# Minibinder substitutions against a bacterial PqqD family protein

The site on this bacterial PqqD family protein posed a mixed chemical problem. Aromatic and aliphatic side chains lay between acidic loops and beside a strand edge, so a binder had to cover nonpolar surface while leaving charges and backbone groups with partners or water. All structures and binding outcomes here came from computation rather than measurement.

Target sequence: MLSINEKINYEDKGEFLVISLNEDGFMLEDKTSIFIFHRIEAKKFKNIDEAVSRLSKEFDTDNQNMYIVREQIKAFIEELLKYDVVVMRQ

Starting minibinder, 83 residues: QKKEYKPQLVNGKYIFISFDMRRFSMNDPEALKEVILVFYSVNTTDEEIDEAIKMFERMRDEEKDPKIKKALQEVIEELKKNR

Here is the predicted structure of the unmutated complex.
Amino acid sequence: MLSINEKINYEDKGEFLVISLNEDGFMLEDKTSIFIFHRIEAKKFKNIDEAVSRLSKEFDTDNQNMYIVREQIKAFIEELLKYDVVVMRQ
Amino acid sequence: QKKEYKPQLVNGKYIFISFDMRRFSMNDPEALKEVILVFYSVNTTDEEIDEAIKMFERMRDEEKDPKIKKALQEVIEELKKNR
């Protein structure tokens, strides 16, 4: 299961979201990043492939940019995993 | 809504997603102060500022690093000015 790390604290101010985890801080400064964060919090996807597939439909429902959208979502989720903001659990 | 969001056209393609995640250390007193003051500069009620001040006072009292302690004290003073 792909989910938010239970050890983080965060607060959403609308225009940005601030995250703390141990001695590291992160700020999401665009609405698309904040949206993805909340979807992972609410839904807890089976794996990265499911998350990318389902989330990309929220941004690019019928146009030619689906590959770019999917790659950008994947890269963002991989970055969240890299810094333990999101975790993969069995 | 999501229909109010308009993509930017770049190289003949619409780009819908941008990611702007900044990383900072809680041990960097200048970054910490900047992030806190930005956070409370928007969409924050006086009651929320009062609660934040109490929280930062507790954090300042528990903090052992004098540089971080000083940054928290400066944040507290700025928040008190602006409510």
């Amino acid at each position: 299961m792909l989910s938010i790390n239970e050890k983080i604290n965060y607060e959403d101010k609308g225009e940005f979201l601030v995250i703390s985890l141990n001695e590291d801080g992160f700020m999401l400064e665009d609405k698309t990043s904040i949206f993805i964060f909340h979807r992972i919090e609410a839904k807890k996807f089976k794996n990265i492939d499911e998350a990318v597939s389902r989330l990309s439909k929220e941004f690019d429902t019928d146009n030619q940019n689906m590959y770019i959208v999917r790659e950008q979502i994947k890269a963002f989720i991989e970055e969240l995993l890299k810094y333990d903001v999101v975790v993969m659990r069995q | 809504q999501k229909k109010e969001y308009k993509p930017q056209l770049v190289n003949g393609k619409y780009i819908f997603i941008s990611f702007d995640m900044r990383r900072f250390s809680m041990n960097d007193p200048e970054a910490l102060k900047e992030v806190i003051l930005v956070f409370y500069s928007v969409n924050t009620t006086d009651e929320e500022i009062d609660e934040a001040i109490k929280m930062f006072e507790r954090m300042r009292d528990e903090e052992k690093d004098p540089k971080i302690k000083k940054a928290l004290q400066e944040v507290i003073e700025e928040l008190k000015k602006n409510r």

In the starting model, binder R22 and F24 paired backbones with target M27 and G25. Binder F19 and M21 reached from the preceding loop toward the target's helices, and the binder's first helix lay over target F16 and V18. Each mutant was made from the best design so far, the incumbent, and compared with it.

1. K3L was predicted to match the incumbent as a binder of the target. The lysine, in the binder's N-terminal loop, had no lasting contact, whereas leucine lay against target F35 and F59 and made backbone hydrogen bonds with E58 and D60. Binder I17 meanwhile lost target F59 and V69, which may have cancelled the gain. The substitution was not kept.

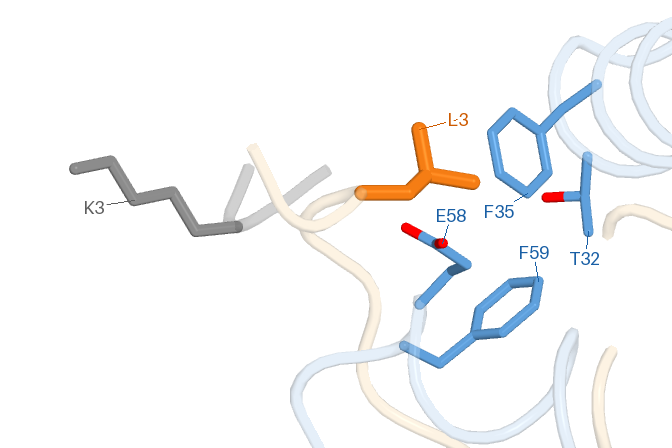
K3L near target T32, F35, E58 and F59, with the old binder laid onto the new pose, the old side chain gray, the new one orange and target residues blue. These views use one predicted model apiece and draw its polar contacts as dashes; a bond that most other predictions lack is treated as absent in the text.

2. The F24L mutant performed far worse than the incumbent in the predictions. On the binder's third strand, F24 had paired with the backbone of target G25 and covered G25 and F26. The mutant could not be placed reliably and was discarded. A flat ring may cover the surface over a glycine in a way that a smaller, branched leucine cannot.

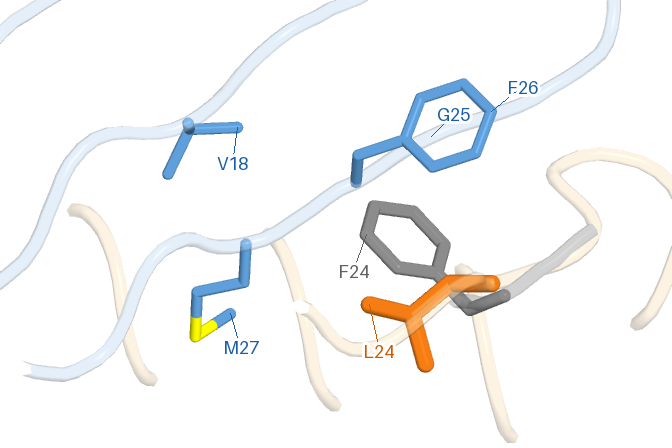
F24L with target V18, G25, F26 and M27.

3. Put simply, D20R was expected to leave the binder sticking about as tightly as before. The loop aspartate had sat close to the like charge of target E29. Arginine made a salt bridge there, preserved the backbone hydrogen bonds to target E29 and D30, and added one to S33. The contacts did not explain why this brought no advantage, and the aspartate stayed.

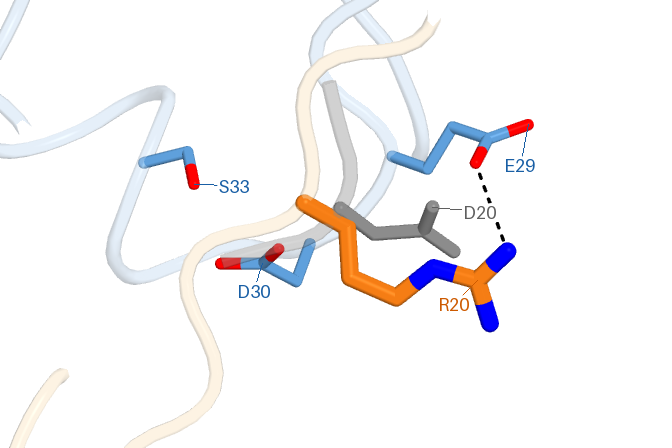
D20R with target E29, D30 and S33.

4. For N27R, predicted affinity improved over the incumbent. Asparagine in this binder loop had hydrogen-bonded to target E23, and arginine rested against the same residue. A positive charge plausibly suited the acidic loop carrying target E23 and D24, although no salt bridge was seen. This mutant became the incumbent.

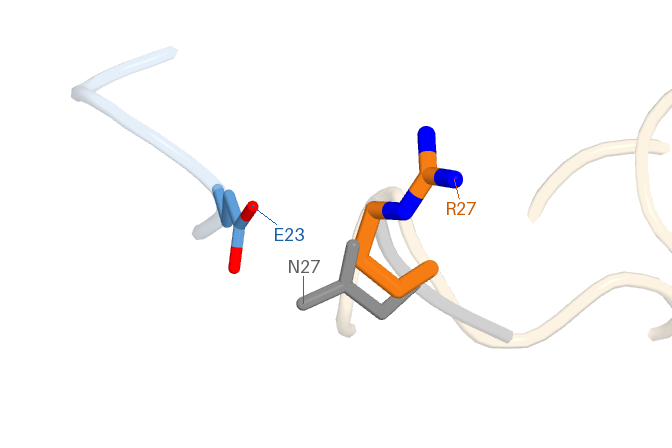
N27R with target E23.

5. K13N/M26A/F39V left the incumbent the better predicted binder by a wide margin. Binder K13, on the second strand, had no stable partner. However, loop residue M26 had lain against target S20 and E23, and helix residue F39 against target E11, K13 and F16. Shrinking both side chains probably removed useful packing, but the mutant gave no dependable complex and no substitution was isolated. None was kept.

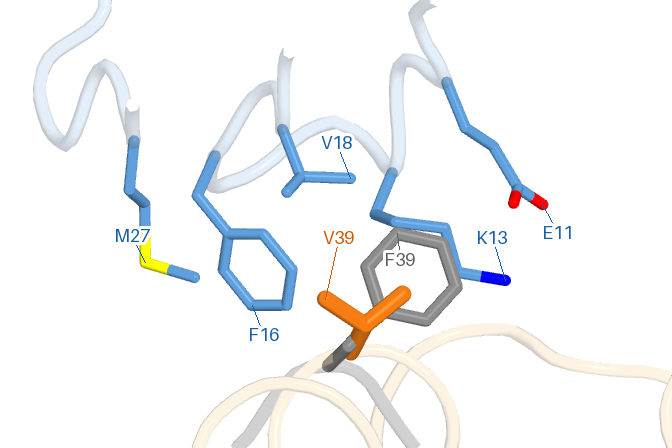
F39V with target E11, K13, F16, V18 and M27.

6. Against the target, P7S/K13E/I17P was predicted to perform better than the incumbent. In the binder's N-terminal loop, serine gained a hydrogen bond to target T61 where proline had made no regular contact. Binder P17 touched target T32, F59 and V69 as isoleucine had, and binder position 13 stayed out of the interface. Binder K3 also gained target K57 and D60, and binder E4 gained target F35. A better-seated N-terminal segment or a stiffer loop at P17 could have helped, but credit could not be divided. All three were carried forward.

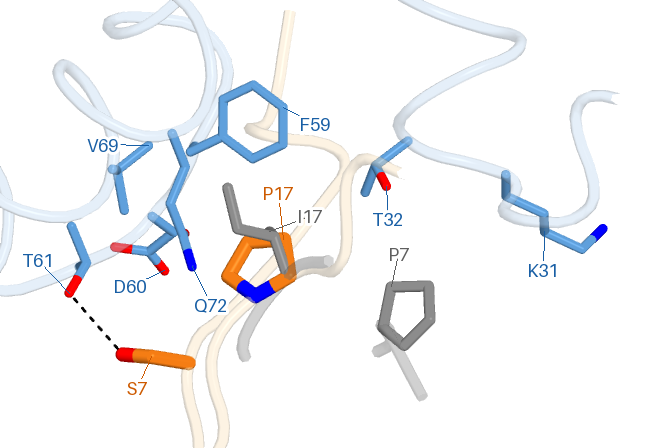
I17P and P7S with target T32, F59, D60, T61 and V69.

7. With V38Y, the modelled binder held the target about as well as before. Valine on the first helix had touched target F16, and the larger tyrosine reached M27 as well. Binder M21 and F39 gained contacts while K3, E4 and Y5 lost some, so the changes may have balanced out. Valine was retained.

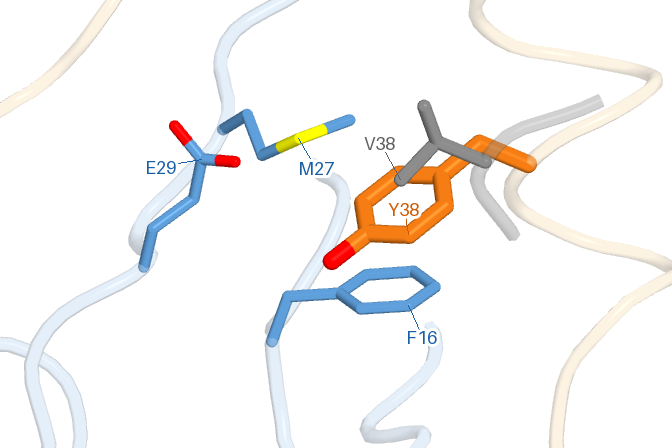
V38Y with target F16, M27 and E29.

8. R23F brought a decline in predicted affinity from the incumbent. On the binder's third strand, phenylalanine kept the arginine's contacts with target F26 and Y83 and added D24. It also removed a positive charge near an acidic loop, and binder E4, S18 and R22 lost contacts with target F35, D30 and M27, respectively. Either effect might have outweighed the added packing, and R23 stayed.

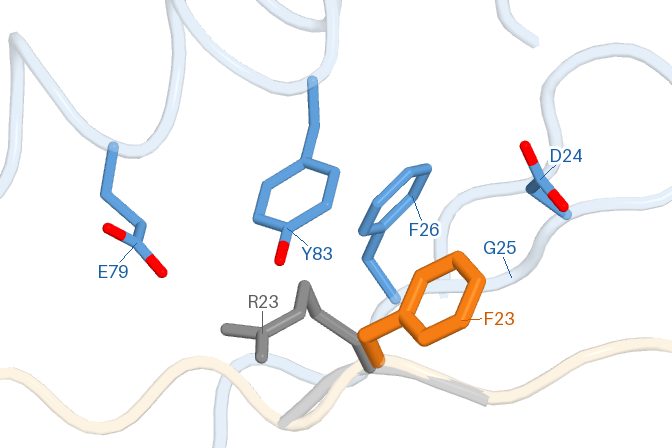
R23F with target D24, G25, F26, E79 and Y83.

9. Y5F was expected to equal the incumbent as a binder. Both rings, in the binder's N-terminal loop, nestled among target K31, T32, F35 and F59. Removing the hydroxyl cost a hydrogen bond to the backbone of target K31, while a backbone pairing with E58 appeared beside the one with D60. The ring seemed to matter more than its hydroxyl. The incumbent was unchanged.

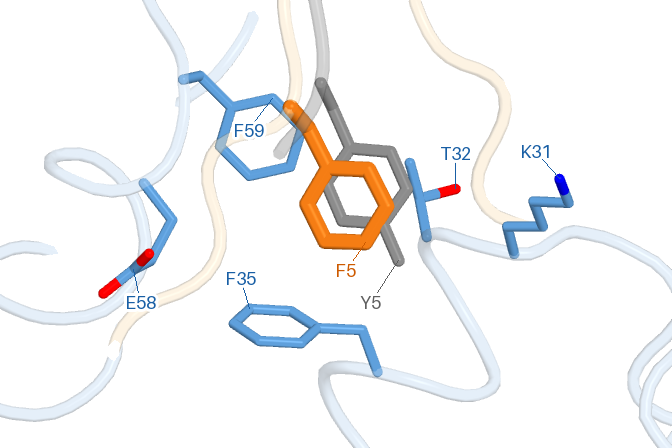
Y5F with target K31, T32, F35, E58 and F59.

10. The S18F/V35T/V38P mutant fared far worse than the incumbent in the modelling, and no trustworthy arrangement emerged. Binder loop residue S18 had hydrogen-bonded to target D30 and T32, while helix residues V35 and V38 had met target V18 and F16. Phenylalanine removed a hydroxyl, threonine made a nonpolar contact more polar, and proline could have disrupted the helix. Any of these might have been responsible, and all were dropped.

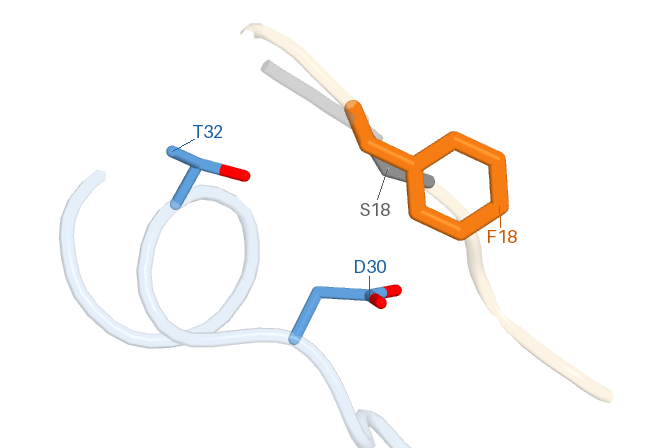
S18F with target D30 and T32.

11. In short, F16I left the predicted grip on the target about the same. The binder's loop phenylalanine had contacted target N65 and I68, whereas isoleucine reached only I68. Binder Y5 and S7 gained hydrogen bonds, and binder E4 came near the like charge of target E58. The position apparently tolerated a smaller nonpolar side chain, but the substitution was not adopted.

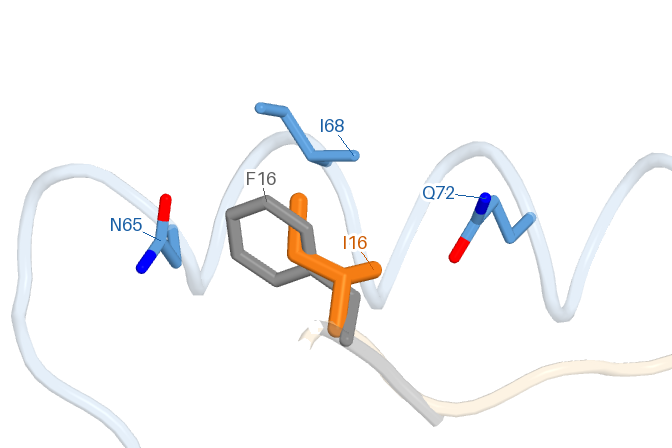
Binder F16I with target N65, I68 and Q72.

12. For K3L/S7P, computed affinity rose above that of the incumbent. Binder K3 had lain along target E58 and D60 and hydrogen-bonded to K57. Leucine instead settled against target T32, F35 and F59 and paired backbones with E58 and D60, and binder K2 joined the interface. Restoring P7 gave up the hydrogen bond to target T61 and left only a glancing contact with N65. Since K3L alone had been neutral in mutant 1, any benefit from the leucine seemed to depend on the surrounding sequence. Both substitutions went forward.

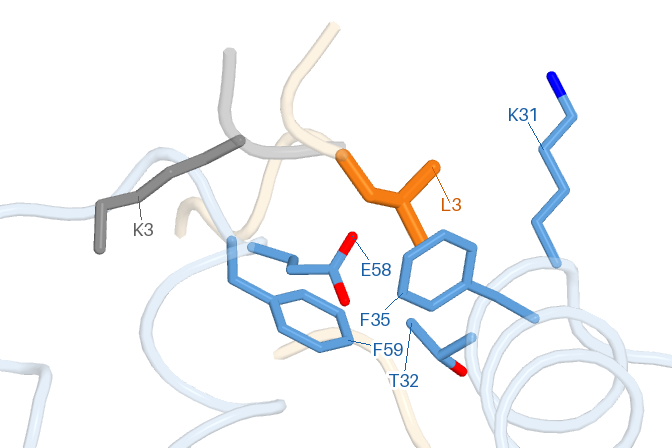
K3L with target K31, T32, F35, E58 and F59, the old binder laid onto the new pose.

13. D20K left the incumbent as the better predicted binder. Lysine relieved the like-charge contact with target D30, but of the loop residue's backbone hydrogen bonds to D30 and S33, only the latter survived. Binder S18 also lost its bond to target D30. Arginine had kept the backbone bonds in mutant 3 and tied, suggesting that loop geometry mattered more here than charge. D20 was retained.

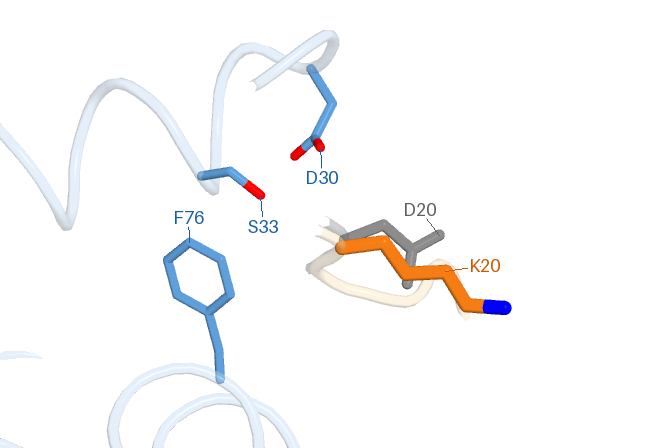
D20K with target D30, S33 and F76.

14. Against the target, E4S/D20P/D46N was computed to perform worse than the incumbent. Binder position 4 only grazed target D60 before and after, and position 46, on the second helix, stayed clear of the interface. Proline, which has no backbone NH, lost the aspartate's hydrogen bonds to target D30 and S33, and binder S18 and Y5 lost bonds too. D20P was thus the likeliest cause, though it was not tested alone. The mutant was set aside.

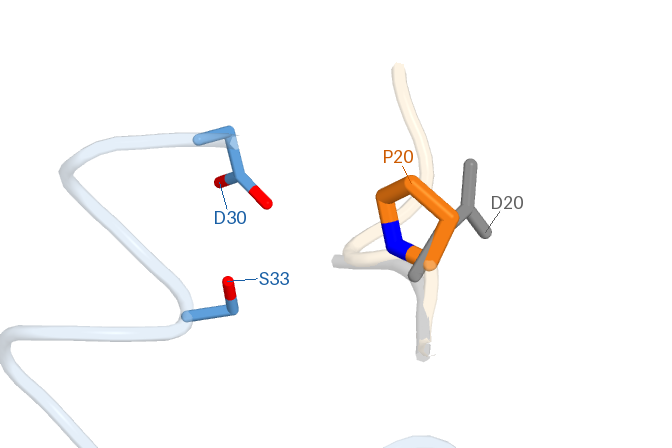
D20P with target D30 and S33.

15. P17N/S18A/N43D was predicted to make the binder stick less tightly. All three lay in binder loops. Position 17 lost its faint touch on target T32, and alanine lacked the serine's hydrogen bonds to target D30 and T32. Binder D43 gained a backbone bond to target K13, but L3 and Y5 lost contacts. Loosening of the loop at positions 17 and 18 was a plausible explanation. None of the three was kept.

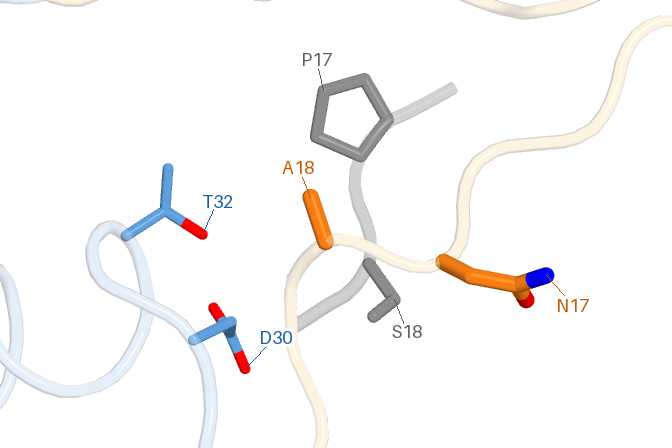
S18A and P17N with target D30 and T32.

16. V38R gave an improvement in modelled affinity over the incumbent. From the binder's first helix, arginine maintained the valine's contact with target F16 and added a salt bridge to E29. Tyrosine had added packing here without benefit, so the gain probably came from a charged tip on a chain long enough to reach the acid. This mutant became the incumbent.

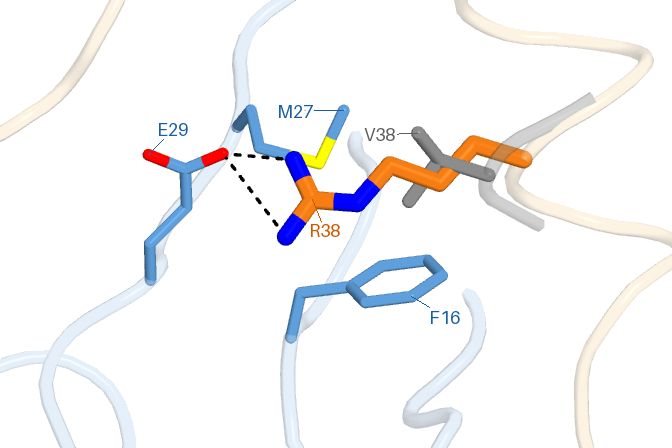
V38R with target F16, M27 and E29.

17. With S18R/F24H/R38L, the incumbent remained by far the better predicted binder. Binder R18 lost the serine's hydrogen bonds and merely brushed target D30 and Q72. Binder L38 touched target F16 and M27 but gave up the salt bridge to E29. Binder H24 preserved the strand pairing and packing and added a hydrogen bond to target G25, although its ring was more polar. The losses may have compounded, and the mutant was rejected.

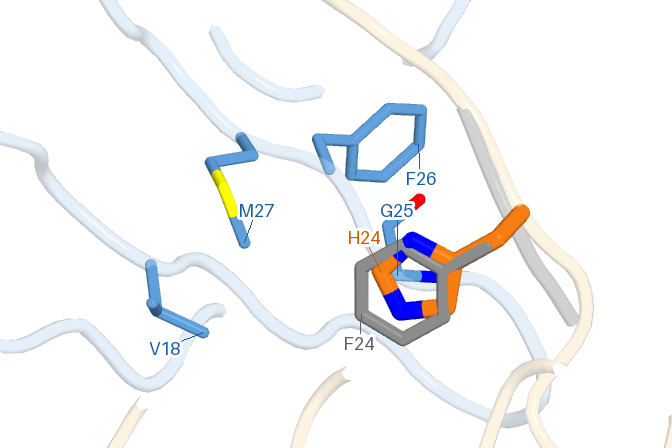
F24H with target V18, G25, F26 and M27.

18. The L3K/M26K mutant performed worse than the incumbent in the predictions. Binder K3 lost the leucine's packing and backbone pairing, and K2 also left target E58, F59 and D60. Binder K26 kept the methionine's loop contacts, added hydrogen bonds to target S20 and N22, and reached D24. Release of the N-terminus seemed the likelier cause, though the substitutions were not separated. Neither was kept.

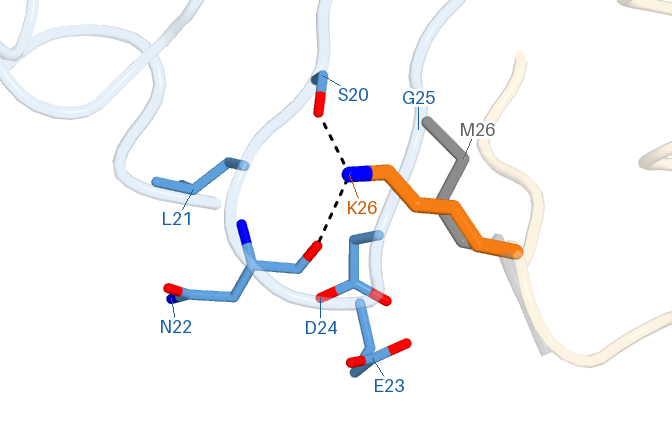
M26K with target S20, N22, E23 and D24.

The best design overall was mutant 16. It differed from the start by K3L/K13E/I17P/N27R/V38R and was predicted to bind far better, with a confidently modelled interface.

Final sequence: QKLEYKPQLVNGEYIFPSFDMRRFSMRDPEALKEVILRFYSVNTTDEEIDEAIKMFERMRDEEKDPKIKKALQEVIEELKKNR

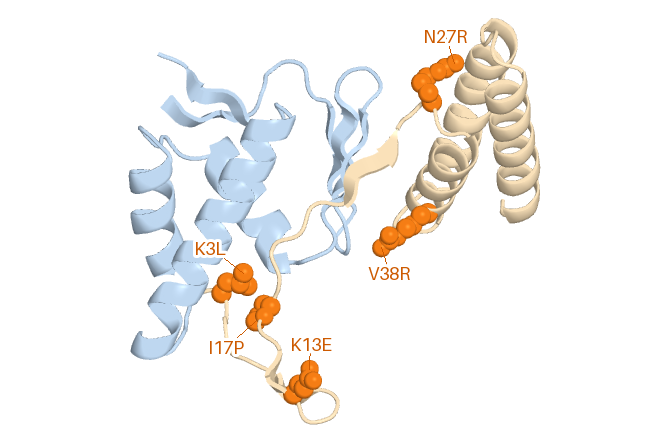
The whole final complex, with the target pale blue, the binder pale orange and side chains that differ from the start as orange spheres.

The predictions favored a binder whose R22 and F24 paired backbones with target M27 and G25, with phenylalanine covering the glycine. Large nonpolar side chains flanked this pairing: binder F19 among target I36, F59, I73 and F76, and binder M21 among target F26, L28, L80 and Y83. Neither was varied, so their importance was inferred from contacts alone. At the N-terminus, the favored arrangement had leucine at binder position 3 against target F35 and F59, with an aromatic ring at position 5.

Around this core, the predictions favored arginine at binder positions 27 and 38, beside target E23 and E29, and preferred it to phenylalanine at position 23. They also favored a small hydrogen-bonding residue at binder position 18 and a position 20 that kept its backbone bonded to target D30. They weighed against leucine at binder position 24 and against adding positive charge at the cost of loop hydrogen bonds. On the weaker evidence of combined substitutions, they also disfavored proline at binder position 20 or 38, bulky residues at 18, and shrinking binder M26 and F39 together.